Nanobody mutations against a DUF2283 protein

The target is a DUF2283 domain-containing protein from unclassified Spirochaetota, possibly just one domain of it.

Target sequence: MKNLIIRDDQISLDFAVIEGEDFNSLIYAEQKGVGQNIDAMDEKGNTLTLRIDSIIDGRMVVQITEMIPPAKKPRA

Starting nanobody: QVQLVESGGGLVQAGGSLRLSCAASGSISRIRFTGWYRQAPGKQRELVAAILFKRPELYADSVKGRFTLSRDNAKNTVYLQMNSLKPEDTAVYYCNVKNPRDYWGQGTQVTVSS

Modelled complex:
Amino acid sequence: MKNLIIRDDQISLDFAVIEGEDFNSLIYAEQKGVGQNIDAMDEKGNTLTLRIDSIIDGRMVVQITEMIPPAKKPRA
Amino acid sequence: QVQLVESGGGLVQAGGSLRLSCAASGSISRIRFTGWYRQAPGKQRELVAAILFKRPELYADSVKGRFTLSRDNAKNTVYLQMNSLKPEDTAVYYCNVKNPRDYWGQGTQVTVSS
């Protein structure tokens, strides 16, 4: 399983941008494409489901379609 | 209900410039994504430039350094400044807005002659 972490500076509301080595791994190693889902986590330990919305050369825009807090996550 | 109106297309010689506008009418409370796509004859539609809320603009490598997105939030308008145009930039350009639905303009033709 790939440990994809989405940092807060990659996130804009319910969208995020993936680029660099993570993009290369998703495209070339895992052969992901538009419309497919990706499992990830944010910096707070939430589990994310991302849907690939669009690809623009070496970057992809994904939509965060599900966010599940970690078990026993401290309040706020 | 949102309507998008593109304008600014036309015929220009290679090396020239055009500025496309995409004006949104109607009520839009939060725009999550604004993008410009283009579709040349016989080709698939491709994303050339995009802006997400509070993030730097994204550009296709083929247009980076030549095209510039900007936004006038007061006028609810997004601009695409296209400089150093090449014949391969010839296409119909479409504005796309996501909030939370997809909205598309009718497109504006850009033709770059050599």

The target's site has two stretches. One runs from helical Asp9 and Gln10 through a loop to a strand carrying Phe15 and Val17. The other, mostly strand, includes Asp53, Ile56, Asp57, Arg59 and Val61. Both chains are numbered sequentially, without an antibody scheme, and mutations are always on the binder. Every structure and binding effect here is computed, not measured.

The first design is R55F + D102S. Binder Arg55, in CDR2, hydrogen-bonds to the target's Asp9 backbone and touches its Ser12 and Val17, while Asp102 in CDR3 has no steady contact. Predicted affinity matches the starting design, which stays. Phe55 loses the hydrogen bond but adds target Gln10 and Ile11, perhaps an even trade.

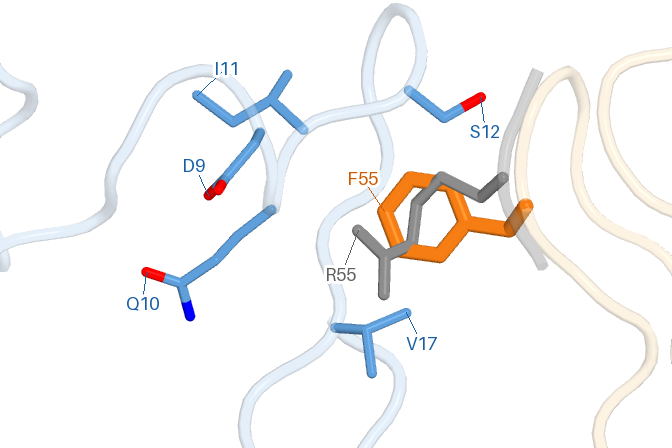
R55F beside target Asp9 to Ser12 and Val17, with the old side chain gray, the new one orange and the target blue. Throughout, dashed lines are the polar contacts of just the one model drawn; the text goes by what most predictions agree on, which may be fewer bonds.

Next comes R32N + L58F. In CDR1, Arg32 forms a salt bridge with target Asp14 and lies against Leu13 and Phe15; in CDR2, Leu58 touches target Ile56 and Arg59. The variant's predicted binding underperforms the start. It cannot be placed reliably, so the lost charge and the bulkier ring both remain suspects.

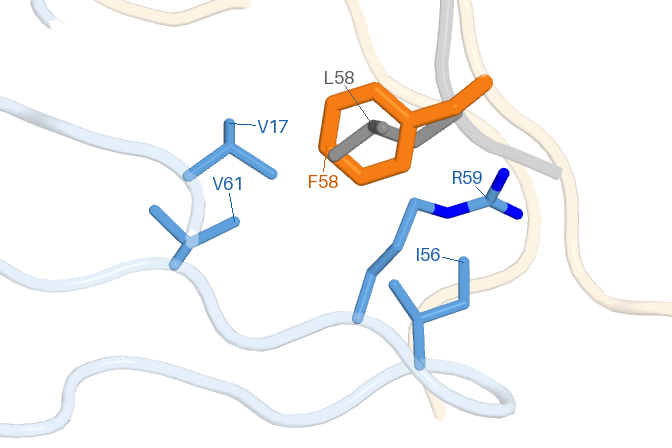
L58F near target Val17, Ile56, Arg59 and Val61.

F53Y + R55F again replaces Arg55, along with CDR2's Phe53, which rests against target Leu13 and makes a backbone hydrogen bond to Ser12. The pair likely leaves complex formation unaffected and is dropped. Tyr53 keeps both interactions, its hydroxyl apparently adding little, and Phe55 behaves as before.

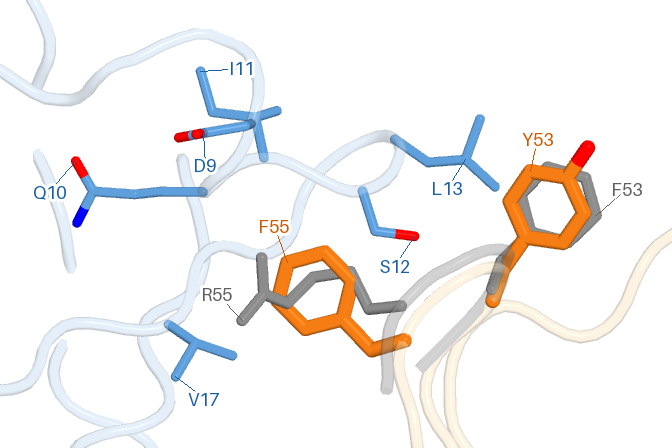
F53Y + R55F along target Asp9 to Leu13 and Val17.

R55M + K98R changes Arg55 and CDR3's Lys98, which touches target Phe15 and forms a salt bridge with Asp53. The binder is predicted to hold on about as tightly as the start, which remains. Met55 trades the Asp9 hydrogen bond for contact with target Gln10, and Arg98 preserves the charge pair.

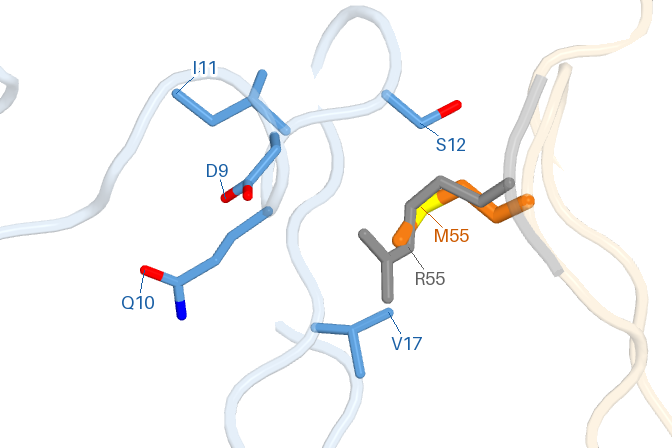
R55M near target Asp9 to Ser12 and Val17.

F53Y + Y59V combines the ring swap beside target Leu13 with a change at CDR2's Tyr59, which only grazes target Ile56 and Asp57. Predicted affinity rises sharply, making this the best design so far. Tyr53 keeps the old contacts, while Val59 gains a backbone hydrogen bond to target Arg59. Valine favors extended backbones and may help the chains align, although neither mutation is tried alone.

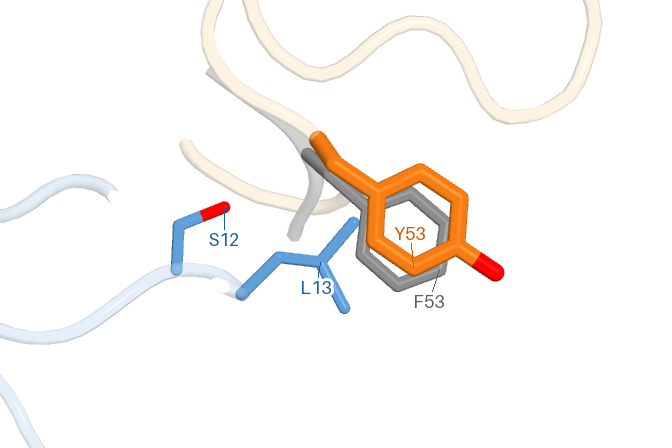
F53Y beside target Ser12 and Leu13.

In F33L + L52G, two hydrophobic residues shrink. CDR1's Phe33 touches target Phe15 and Val61, and CDR2's Leu52 touches target Ser12 and Val61. Predicted binding falls far below the best design so far, with no dependable placement. Removing so much side chain may hollow out the interface around target Val61.

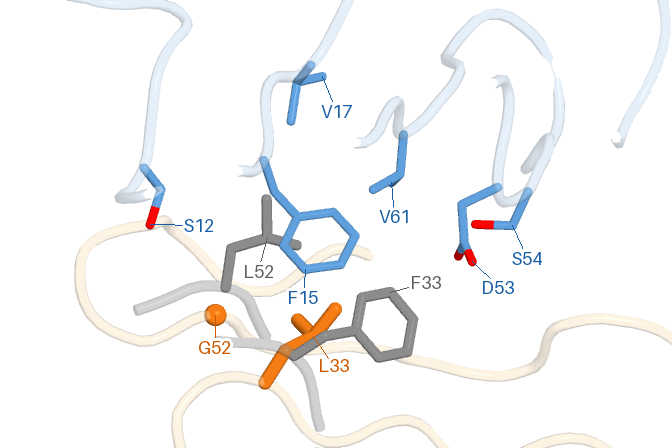
F33L + L52G laid onto the earlier pose, near target Ser12, Phe15, Val17 and Val61.

R55M + N99T replaces Arg55, still bonded to the target's Asp9 backbone, and Asn99, a CDR3 residue without steady contact. This likely makes no difference to complex formation and is not kept. Met55 reaches target Gln10, Ser12 and Val17, perhaps offsetting the lost bond, while Thr99 stays clear.

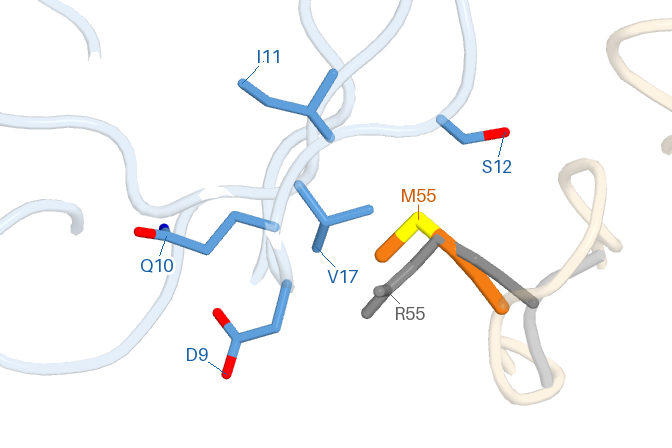
R55M alongside target Asp9 to Ser12 and Val17.

S29G + R55M pairs the same Arg55 replacement with a change at Ser29, a CDR1 residue with no lasting target contact. The binder is predicted to hold on more tightly, and both mutations carry forward. Met55 makes the same contacts as in the previous design and Gly29 makes none, so contacts do not explain the gain. Glycine might let the loop relax.

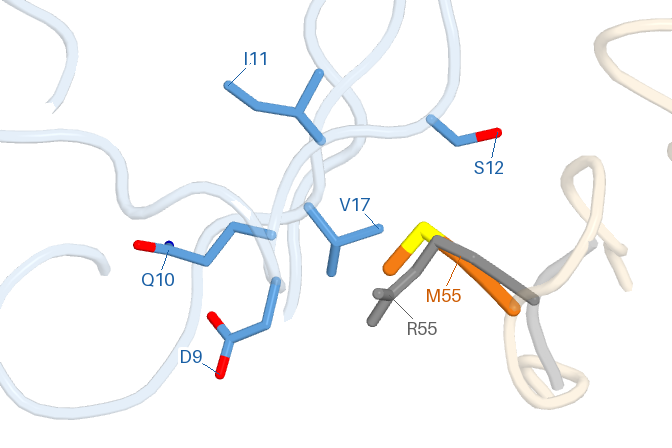
R55M with target Asp9 to Ser12 and Val17.

R30I + F33L + D102E follows. CDR1's Arg30 touches target Leu13, Phe33 touches target Phe15 and Val61, and Asp102 has no steady partner. Predicted affinity increases, giving a new best design so far. Ile30 only brushes Leu13, Leu33 keeps both contacts, and Glu102 stays clear. Binder Leu52 gains target Ala16 and Val17 as Met55 leaves Val17. This repacking may help, though no single mutation can be credited. Leucine's fit here casts suspicion on L52G in the earlier pairing.

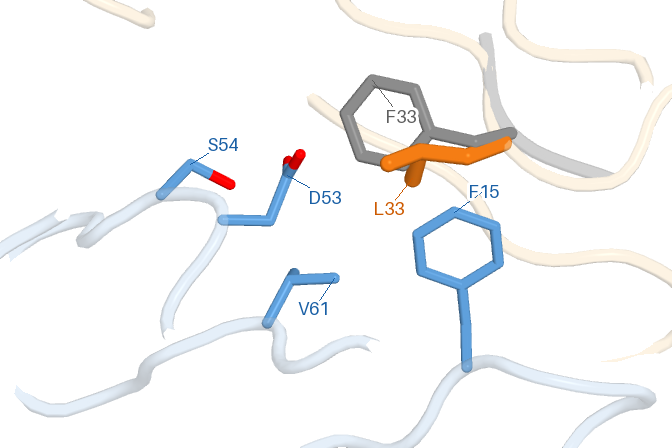
F33L near target Phe15, Asp53, Ser54 and Val61.

K98Y + P100L + R101N reworks CDR3, where Lys98 meets target Phe15 and Asp53 but Pro100 and Arg101 lack steady contacts. Predicted binding parallels the best design so far, which stands. Tyr98 hydrogen-bonds to Asp53 and lies against it and Phe15, possibly compensating for the salt bridge. Binder Glu102 also comes near the like-charged Asp53.

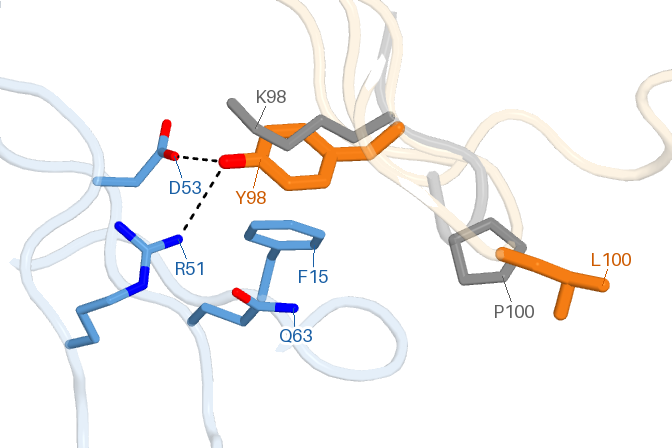
K98Y + P100L near target Phe15, Arg51, Asp53 and Gln63.

R32N + L52I + Y53E alters Arg32, paired with target Asp14; Leu52, spanning target Ser12, Phe15 to Val17 and Val61; and Tyr53, beside target Leu13. The combination likely disfavors complex formation strongly. Asn32 offers only a hydrogen bond to Asp14, and Ile52 retains just Phe15 and Val61. Glu53 keeps the old contacts but sets a charge beside hydrophobic Leu13, while binder Lys98 loses target Phe15. Any of these could contribute.

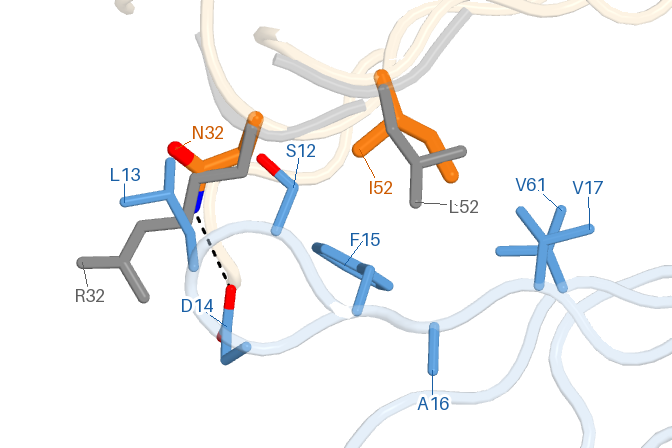
R32N + L52I along target Ser12 to Val17 and Val61.

E57P + R101N changes a CDR2 and a CDR3 residue, neither in steady contact. The predicted hold is about as tight as in the best design so far, so neither is kept. Both replacements also stay off the target, which probably explains the tolerance.

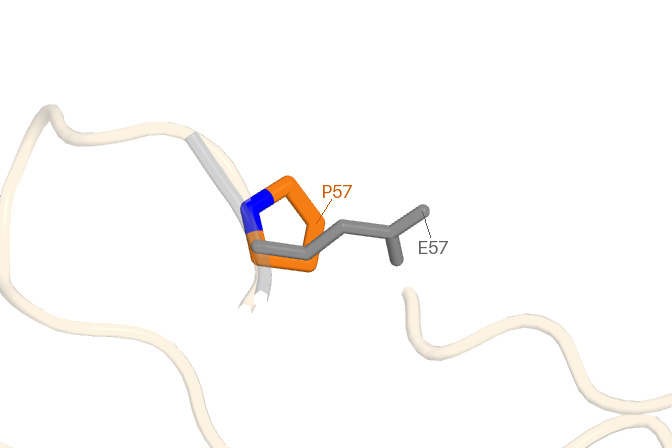
E57P, with no target residue close enough to draw.

V59Y + K98R replaces Val59, backbone-bonded to target Arg59, and Lys98, paired with target Asp53. Predicted affinity decreases. Arg98 keeps the salt bridge, but Tyr59 loses the hydrogen bond and only skims target Ile56 and Arg59, although binder Leu58 now touches Arg59. That loss is the likelier cause, mirroring the earlier gain with valine.

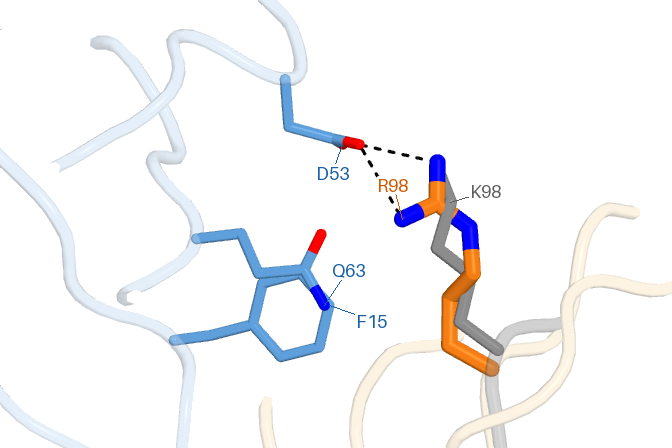
K98R near target Phe15, Asp53 and Gln63.

R32V + K98N neutralizes the binder residues paired with target Asp14 and Asp53. The variant's predicted binding badly underperforms the best design so far. Val32 still touches target Leu13 and Phe15, and Asn98 hydrogen-bonds to Asp53, but both salt bridges are gone. Since neutral tyrosine was tolerated at 98, losing Arg32 may matter more.

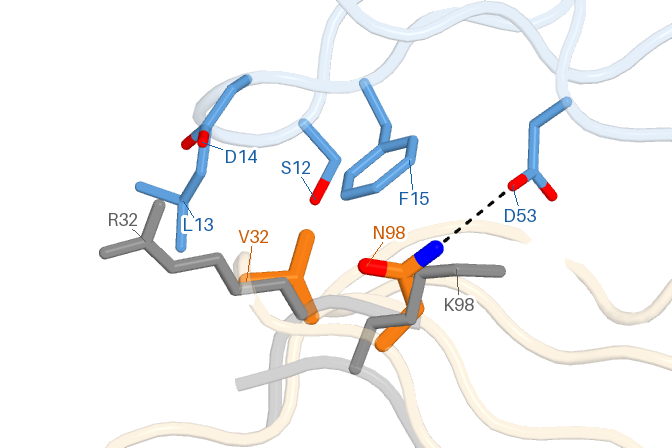
R32V + K98N near target Ser12 to Phe15 and Asp53.

L52W + V59N changes Leu52, nestled among target Phe15, Val17 and Val61, and Val59, bonded to target Arg59. It likely works strongly against complex formation, and no trustworthy arrangement emerges. Tryptophan may be too large, and asparagine may suit the backbone pairing poorly.

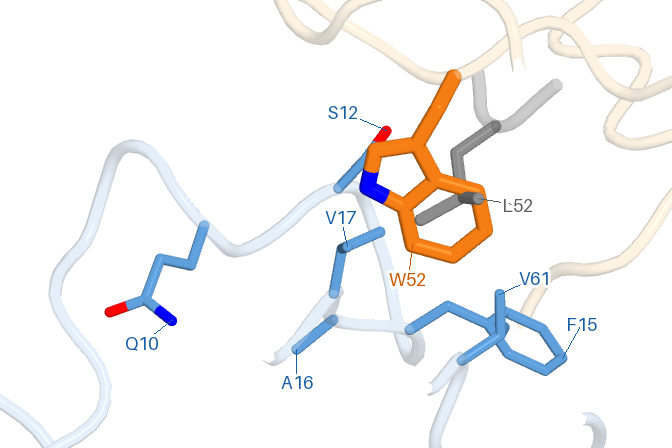
L52W near target Gln10, Ser12, Phe15 to Val17 and Val61.

L52K + Y53S + V59E changes those two positions plus Tyr53, the ring against target Leu13. The binder is predicted to hold on far more loosely than the best design so far, and its position is uncertain. Burying lysine in a hydrophobic patch is a plausible cost, inseparable here from the other two changes.

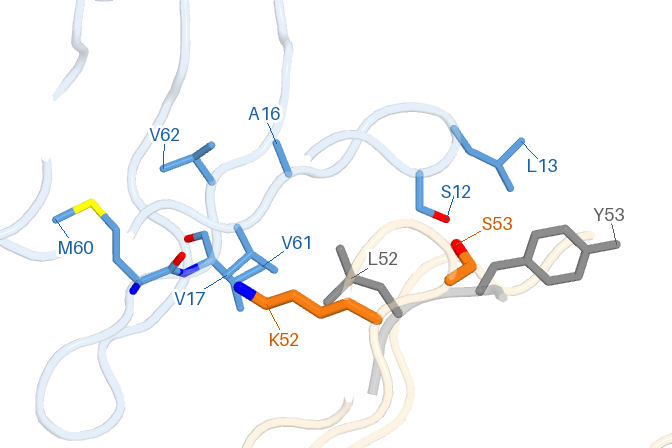
L52K + Y53S laid onto the earlier pose, near target Ser12, Leu13, Val17 and Val61.

L52S + M55H replaces Leu52, on that same patch, and Met55, which touches target Gln10 and Ser12. Predicted affinity drops steeply, again without a reliable complex. Small, polar serine probably covers the patch poorly, though histidine may share the blame.

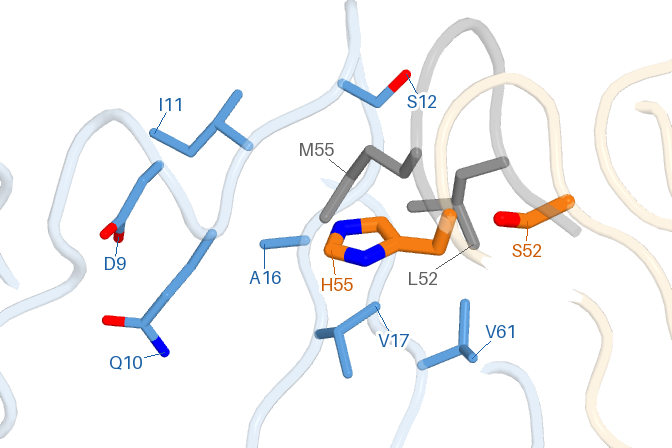
L52S + M55H near target Asp9 to Ser12, Ala16, Val17 and Val61.

The best design overall carries S29G + R30I + F33L + F53Y + R55M + Y59V + D102E. It is predicted to bind far better than the start, with moderate confidence in the modelled interface.

Final sequence: QVQLVESGGGLVQAGGSLRLSCAASGSIGIIRLTGWYRQAPGKQRELVAAILYKMPELVADSVKGRFTLSRDNAKNTVYLQMNSLKPEDTAVYYCNVKNPREYWGQGTQVTVSS

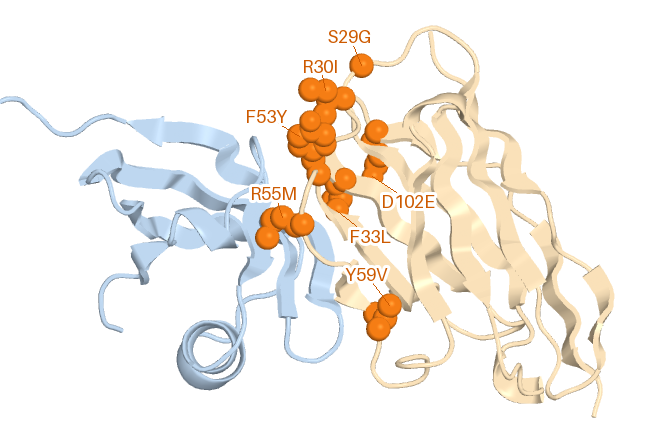
The final complex, with the target pale blue, the binder pale orange and the mutated side chains as orange spheres.

The predictions favor a hydrophobic center over target Phe15, Val17 and Val61, supplied by binder Leu52 with leucine or phenylalanine at 33. Binder Leu47, Leu58 and Ala60 cover target Ile56. Backbone hydrogen bonds run from binder 53, 59 and 61 to target Ser12, Arg59 and Asp57, respectively, with an aromatic ring favored at 53 and valine at 59.

The target's acids call for partners: binder Arg32 for Asp14, and lysine, arginine or tyrosine at 98 for Asp53. Binder position 55 accepts arginine, phenylalanine or methionine, and 57 and 99 to 102 appear permissive. The predictions argue against replacing Arg32 with a neutral residue, giving up Val59, or making position 52 smaller, bulkier, differently branched or polar, although each of these changes is seen only alongside other mutations.